The starting design was a nanobody of 118 residues, modelled against the edge of a protein from Pseudomonadota that contains a GNAT acetyltransferase domain. All structures and binding effects described here came from calculation rather than experiment.

Target: MTFNYLRPVLFGSTQASGSQTMLTVSRIKTLPDDIEVLSAPANLEGLRFVARLVDEFRSGSNTFSEPGEALFEVRVSGELVAIGGLNVDPYTSSRAVGRVRRTYVHPEHRSRGIGAALIEAIEKHAHGKFDLLRLRTESEAASRFYVRVGFSLVSGDPEVSHVKCLRHP

Starting design: QVQLVESGGGLVQAGGSLRLSCAASRSTWLVVAMGWYRQAPGKQRELVADILDNGSIKYADSVKGRFTIARDNAKNTAYLQMNSLKPEDTAVYYCNAFLYNGVLLNLWGQGTQVTVSS

Predicted starting complex, target first:
Amino acid sequence: MTFNYLRPVLFGSTQASGSQTMLTVSRIKTLPDDIEVLSAPANLEGLRFVARLVDEFRSGSNTFSEPGEALFEVRVSGELVAIGGLNVDPYTSSRAVGRVRRTYVHPEHRSRGIGAALIEAIEKHAHGKFDLLRLRTESEAASRFYVRVGFSLVSGDPEVSHVKCLRHP
Amino acid sequence: QVQLVESGGGLVQAGGSLRLSCAASRSTWLVVAMGWYRQAPGKQRELVADILDNGSIKYADSVKGRFTIARDNAKNTAYLQMNSLKPEDTAVYYCNAFLYNGVLLNLWGQGTQVTVSS
Repeated sequence: MTFNYLRPVLFGSTQASGSQTMLTVSRIKTLPDDIEVLSAPANLEGLRFVARLVDEFRSGSNTFSEPGEALFEVRVSGELVAIGGLNVDPYTSSRAVGRVRRTYVHPEHRSRGIGAALIEAIEKHAHGKFDLLRLRTESEAASRFYVRVGFSLVSGDPEVSHVKCLRHP
Repeated sequence: QVQLVESGGGLVQAGGSLRLSCAASRSTWLVVAMGWYRQAPGKQRELVADILDNGSIKYADSVKGRFTIARDNAKNTAYLQMNSLKPEDTAVYYCNAFLYNGVLLNLWGQGTQVTVSS
């Protein structure tokens, strides 16, 4: 089953009209044909996890297909601008813990609410399936983003930097 | 071991007010959620109000506009201000908290009686 999360995004680049560009957040069951739009800039930033996402999906080792799992894409006017997923957390035996995995926003589309829309879609999908979301990031910018969207910074576990309780939708 | 310490119940006339408090004692765990459920005799326990460490709040429809939940993260304490109390608010009120330190712990308080007389 595919859930599409439709969210209008207003770009202020056209002063006379205040035009709206259509932002679409969609659950996907296969990798986008145009995934290179994300993997190329990720590679230039020295980030390996988009390539790892692609390798693991194509090999079948992680297709985001266990109960409760999902992979999402974000498009702006048909162009792929972000990807991110939800796994059962592999670093704990509890199946009530989900993990935000492989989240990337194209550099030219950052700071425009796209990351927040993606996390919102992941959280809506996770609600009723997981009690807690976890993730790991070493990036200070990503850490500030996750705190802004309601995650809490934690320490004491090398596989976890942020957690969020899913008691509220 | 972490415990929830509850206070603030009692008997009050309809239209009156009470304030409940719940503290997670001596915890180095992150208190990710705190709230109250209530149970009247012969009924199932139901949500009253809940607050997350990120400030998100949820109320039961029956108490919206009358009850206010807040938390003091420095003290790991939540407060429930109950105004405009009605006889149907009569119940045992249970504090509930989710705590995290690598595992998620679901704790319940012992409960405090609230009785609203007409």

Residues are numbered sequentially along each chain, without an antibody numbering scheme. The binder's CDR2 lay around the target's His168 and reached its Gly150 and Ser152. The target's Arg167 formed a salt bridge with the binder's Asp50 and a hydrogen bond with its Asn96. Val32 in CDR1, and Phe98, Tyr100 and Leu104 in CDR3, rested on the target's strands. Each trial altered the binder and was compared with the reference, the best design up to that point, initially the starting design.

## Trial 1: positions 57 and 58

Tyrosine was put in place of Ile57, which grazed the target's His168, and serine in place of Lys58, which lay against it. The predicted call was much worse. The variant could not be placed reliably on the target. Serine may have been too short to cover the histidine, but the tyrosine could also have been responsible.

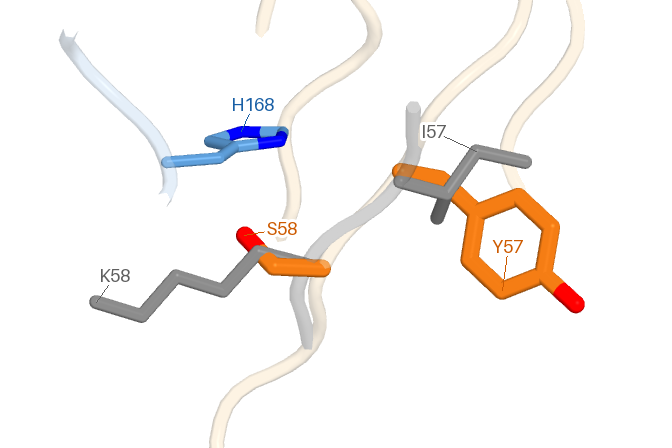
Tyrosine at 57 and serine at 58 are laid onto the reference pose near His168, with old side chains gray, new ones orange and target residues blue. Dashes in these pictures mark polar contacts in a single prediction; only those that persist from model to model count as bonds in the text.

## Trial 2: positions 30 and 100

Phenylalanine went in place of Leu30, which brushed the target's Ser152, Val154 and Val163, and asparagine in place of Tyr100. The tyrosine had contacted the target's Leu132, Arg134, Val154 and Val163 and hydrogen-bonded to the arginine. In the computational screen, the pair was predicted to weaken binding greatly. No dependable pose emerged. A small amide would cover this largely nonpolar patch poorly, although its effect was not isolated.

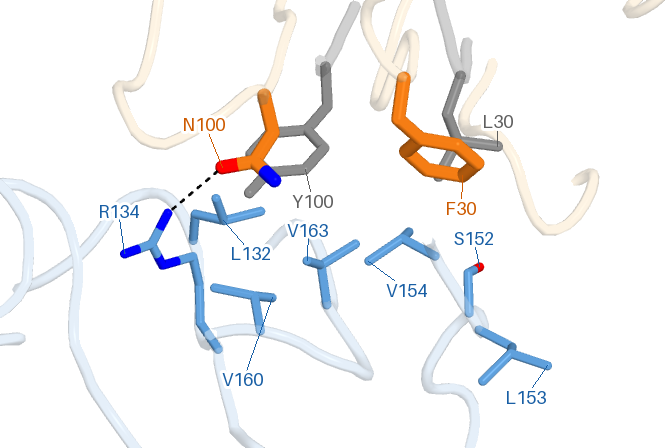
Asparagine at 100 and phenylalanine at 30 are shown with target residues including Leu132, Arg134, Val154 and Val163.

## Trial 3: positions 52 and 102

This mutant had phenylalanine in place of Leu52, which rested on the target's His168, and serine in place of Gly102, which skimmed its Arg134. It was classified as strongly reducing predicted affinity. Its position on the target was uncertain. Both substitutions added bulk, so crowding was plausible at either site.

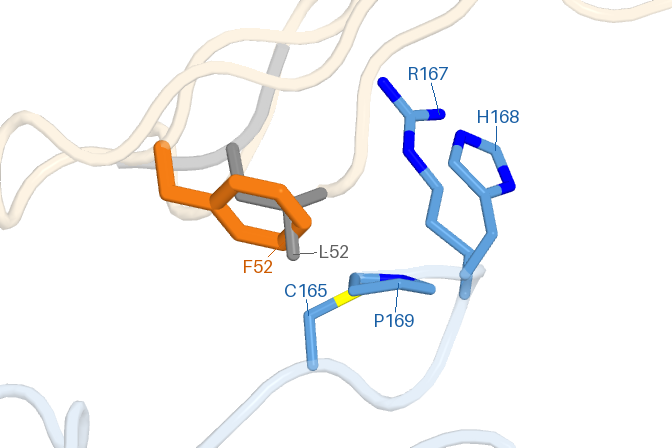
Phenylalanine at 52 is shown near the target's Cys165, Arg167 and His168.

## Trial 4: positions 50 and 54

Glutamate was put in place of Asp50, which paired with the target's Arg167 and hydrogen-bonded to its His168. Proline went in place of Asn54, which hydrogen-bonded to the backbone of the target's Gly150. Relative to the reference, the variant reduced predicted binding. The model gave no trustworthy arrangement. Glutamate keeps the charge but lengthens its reach, and proline cannot donate a hydrogen bond, so either might have disturbed the polar contacts.

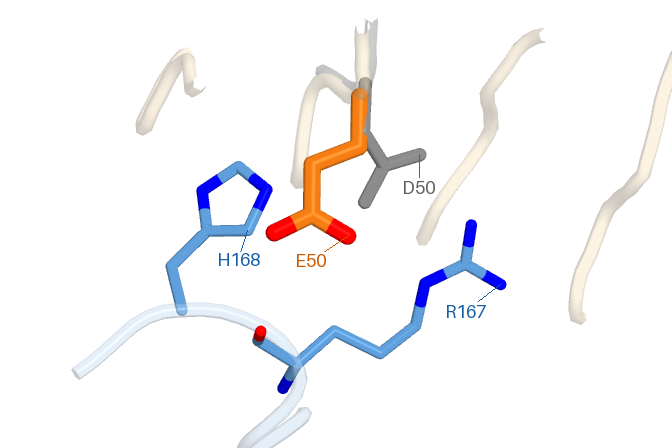
Glutamate at 50 is laid onto the reference pose beside the target's Arg167 and His168.

## Trial 5: positions 56 and 100

The binder received threonine in place of Ser56, a hydrogen-bond partner of the target's His168, and glutamate in place of Tyr100, the ring on the strand patch. Its modelled grip loosened greatly. No pose was convincing. Glutamate might have paired with the target's Arg134 but would suit the neighbouring leucine and valines poorly. Both replacements of Tyr100 thus pointed to a need for the ring, though neither was tested alone.

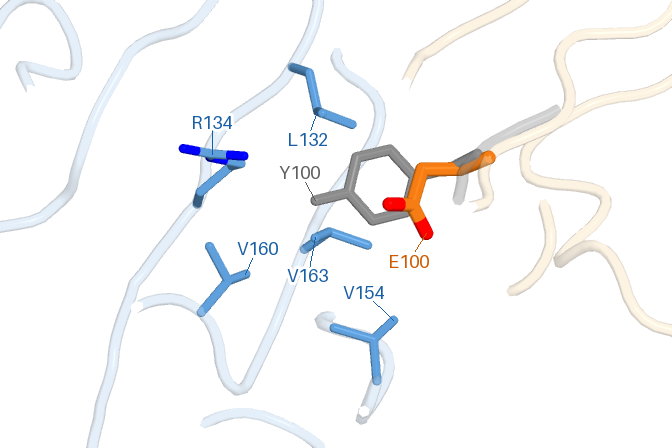
Glutamate at 100 is laid onto the reference pose among the target's Leu132, Arg134, Val154 and Val163.

## Trial 6: position 56

Arginine alone went in place of Ser56, whose hydroxyl bonded to the target's His168. The predicted call was much worse. The complex could not be modelled with confidence. This outcome, like that of the threonine variant, was consistent with a site that favors a very small polar side chain.

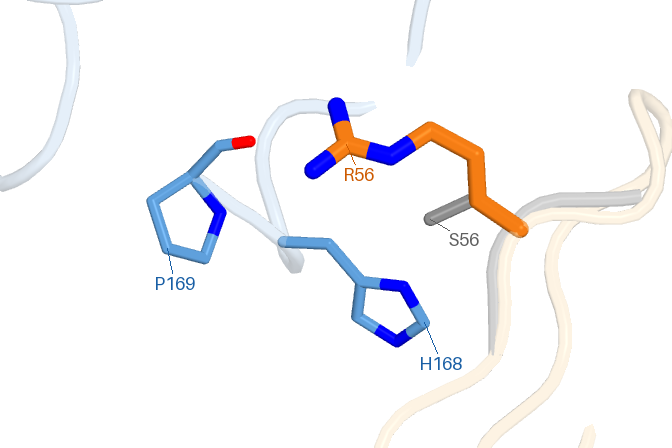
Arginine at 56 is laid onto the reference pose near the target's His168 and Pro169.

## Trial 7: positions 31 and 54

Isoleucine was put in place of Val31, which had no lasting target contact, and serine in place of Asn54, the partner of the target's Gly150. The screen predicted weaker binding. Ile31 likewise made no lasting contact, while Ser54 still touched Gly150 but lost the backbone hydrogen bond. That loss was the likelier cause, although an indirect effect of isoleucine remained possible.

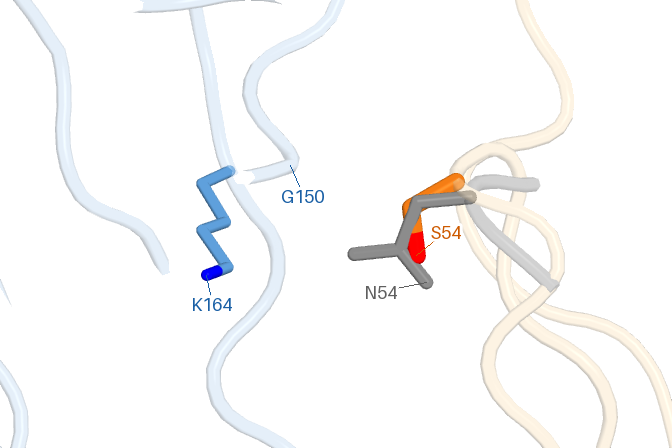
Serine at 54 is shown with the target's Gly150 and Lys164.

## Trial 8: position 58

This mutant carried tyrosine in place of Lys58, which lay against the target's His168. It was classified as reducing predicted affinity. Tyr58 only grazed the histidine. The binder's Leu47 gained contact with His168, but Leu52 lost its contact and Ser56 its hydrogen bond. Lysine's flexible chain probably fitted this cluster better than a rigid ring or the short serine tried earlier.

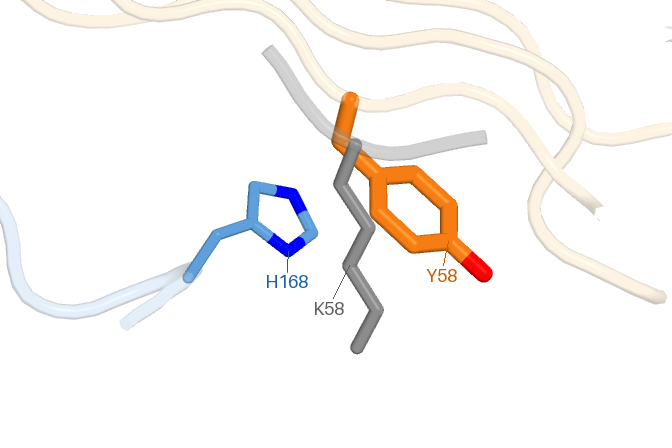
Tyrosine at 58 is shown beside the target's His168.

## Trial 9: positions 52 and 57

Asparagine went in place of Leu52, which rested on the target's His168, and threonine in place of Ile57, which brushed it. The effect on predicted binding was essentially nothing, and the reference was retained. The pose nevertheless shifted, leaving Asn52 just touching the target's Gly150 and Thr57 without steady contact.

The binder's Tyr37 and Asn54 gained hydrogen bonds to the backbone of the target's His168 and Val147, respectively. Asp50 lay closer against Arg167 but lost its bond to His168, and the binder's Val32 and Ala33 lost their contacts. Gains and losses apparently balanced.

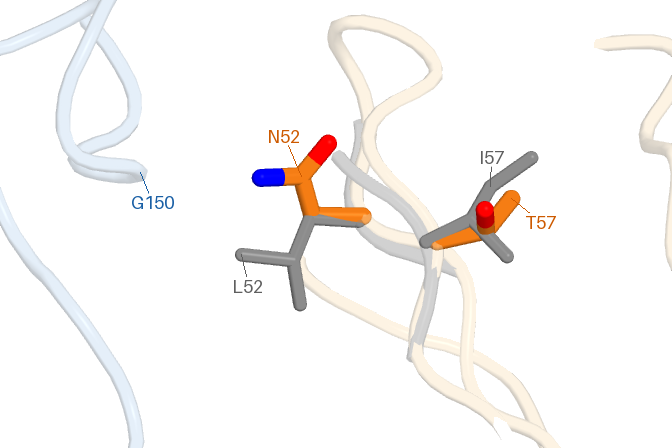
Asparagine at 52 and threonine at 57 are shown with the target's Gly150, the old binder laid onto the new pose.

## Trial 10: positions 30 and 102

The binder was given phenylalanine in place of Leu30, at the fringe of the target's Ser152, Val154 and Val163, and aspartate in place of Gly102, which skimmed its Arg134. Its predicted grip loosened. With no reliable pose, there was no evidence of a new salt bridge. The ring may have been too large or the loop may have needed glycine's flexibility; the pairing left this open.

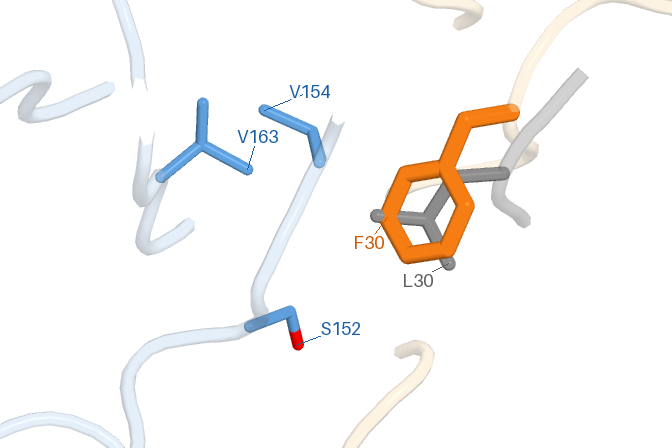
Phenylalanine at 30 is shown near the target's Ser152, Val154 and Val163.

## Trial 11: position 53

Asparagine was put in place of Asp53, which hydrogen-bonded to the target's Ser152. The predicted call was worse. The variant's placement was uncertain. Since the two side chains are nearly the same shape, the result suggested that the charged carboxylate was the better acceptor for the serine hydroxyl.

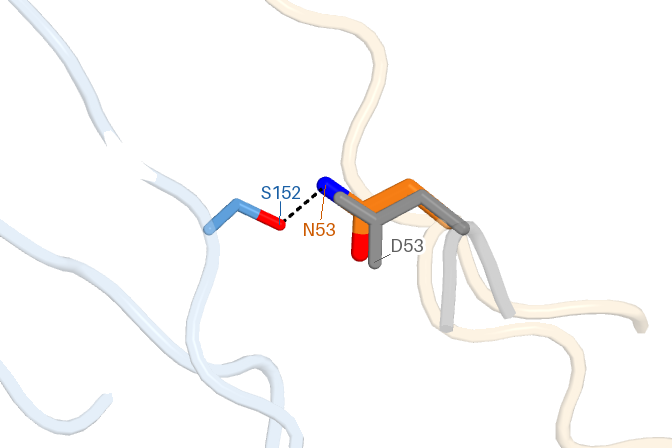
Asparagine at 53 is shown with the target's Ser152.

## Trial 12: positions 104 and 106

Proline went in place of Leu104, which contacted the target's Leu132, and threonine in place of Asn106, which had no steady partner. The screen predicted stronger binding, and both substitutions entered the reference. Pro104 rested on the target's Val97, the binder's Phe98 gained contact with Leu132, and Thr106 made no steady contact. Proline may have stiffened CDR3 in a favorable shape, but its contribution could not be separated from threonine's.

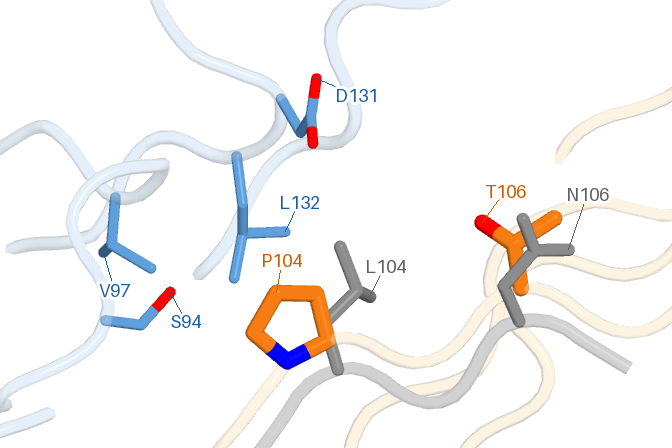
Proline at 104 and threonine at 106 are shown with the target's Ser94, Val97, Asp131 and Leu132.

## Trial 13: position 32

The next mutant had leucine in place of Val32, which touched the target's Cys165. It was classified as enhancing predicted affinity and became the reference. Leu32 kept that contact and also reached the target's Val163. The longer side chain probably covered more of the nonpolar strand surface.

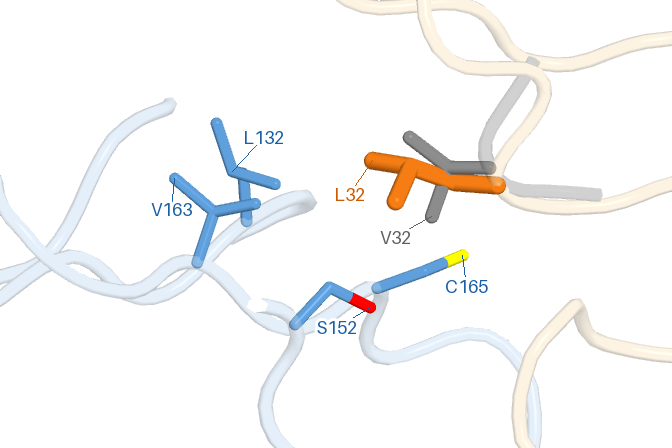
Leucine at 32 is shown with the target's Leu132, Ser152, Val163 and Cys165.

## Trial 14: position 98

Glutamate was put in place of Phe98, which by then lay against the target's Asp131, Leu132 and Cys165. Relative to the reference, this greatly reduced predicted binding. Glu98 only brushed the target's Cys165 and Arg167. The loss of a broad nonpolar face was the likely cause, perhaps compounded by a negative charge near Asp131.

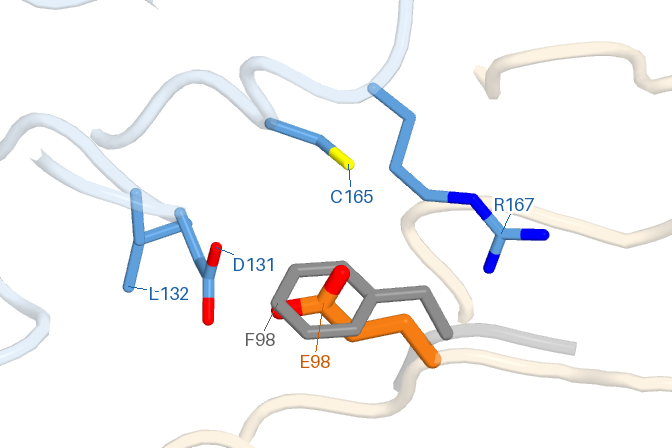
Glutamate at 98 is shown with the target's Asp131, Leu132, Cys165 and Arg167.

## Trial 15: position 98

The binder received isoleucine in place of Phe98, the ring spanning the target's Asp131, Leu132 and Cys165. Its predicted grip loosened, and the reference stood. Ile98 contacted the target's Arg167 instead. The binder's Tyr37 gained a hydrogen bond to that arginine, but Leu32 lost touch with the target's Val163. Nonpolar character alone seemed insufficient without the ring's breadth.

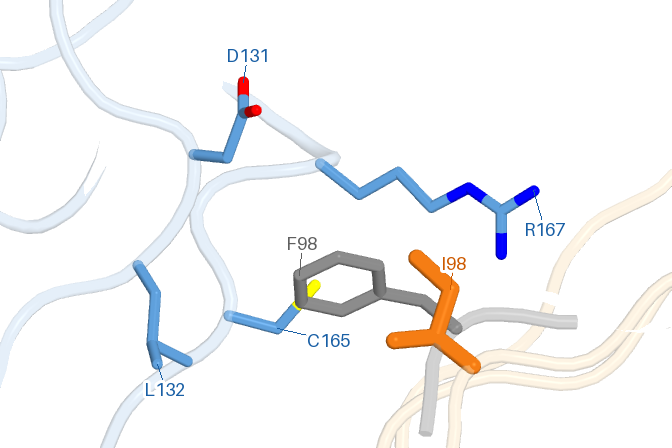
Isoleucine at 98 is shown with the target's Asp131, Leu132, Cys165 and Arg167.

## What the target favored

The best design was that of trial 13, carrying Leu32, Pro104 and Thr106. It was predicted to bind far better than the start, with a confidently modelled interface.

Final design: QVQLVESGGGLVQAGGSLRLSCAASRSTWLVLAMGWYRQAPGKQRELVADILDNGSIKYADSVKGRFTIARDNAKNTAYLQMNSLKPEDTAVYYCNAFLYNGVPLTLWGQGTQVTVSS

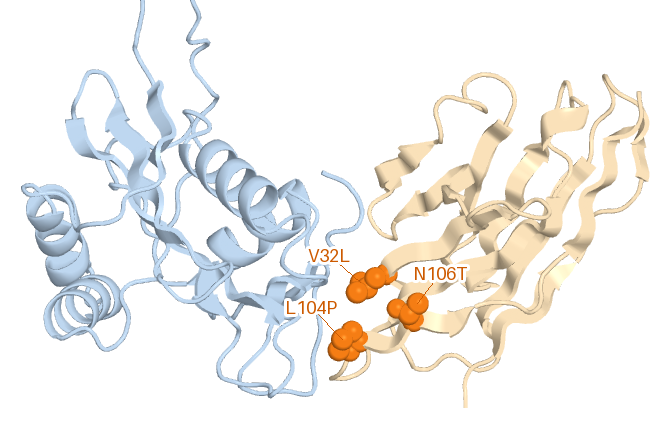
The final complex is shown with the target pale blue, the binder pale orange and the side chains that differ from the start as orange spheres.

On the target's strands, the predictions favored broad nonpolar coverage: the binder's Leu32 on Val163 and Cys165, Phe98 on Leu132 and Cys165, and Tyr100 across the leucine and valines, bonded to Arg134. Pro104 on the target's Val97 was favored in combination with Thr106.

On the target's loops, they favored closely fitted polar groups: the binder's Asp50 and Asn96 for Arg167, Asp53 for Ser152, Asn54 for the Gly150 backbone, and a small Ser56 for His168, with Lys58 alongside. Leucine at 52 appeared more negotiable.

The predictions argued against removing the ring at 98, neutralizing Asp53, or placing arginine at 56 or tyrosine at 58. Less certainly, because the evidence came from paired substitutions, they also argued against replacing Asp50, Asn54, Tyr100 or Gly102, or adding a ring at 30 or 52.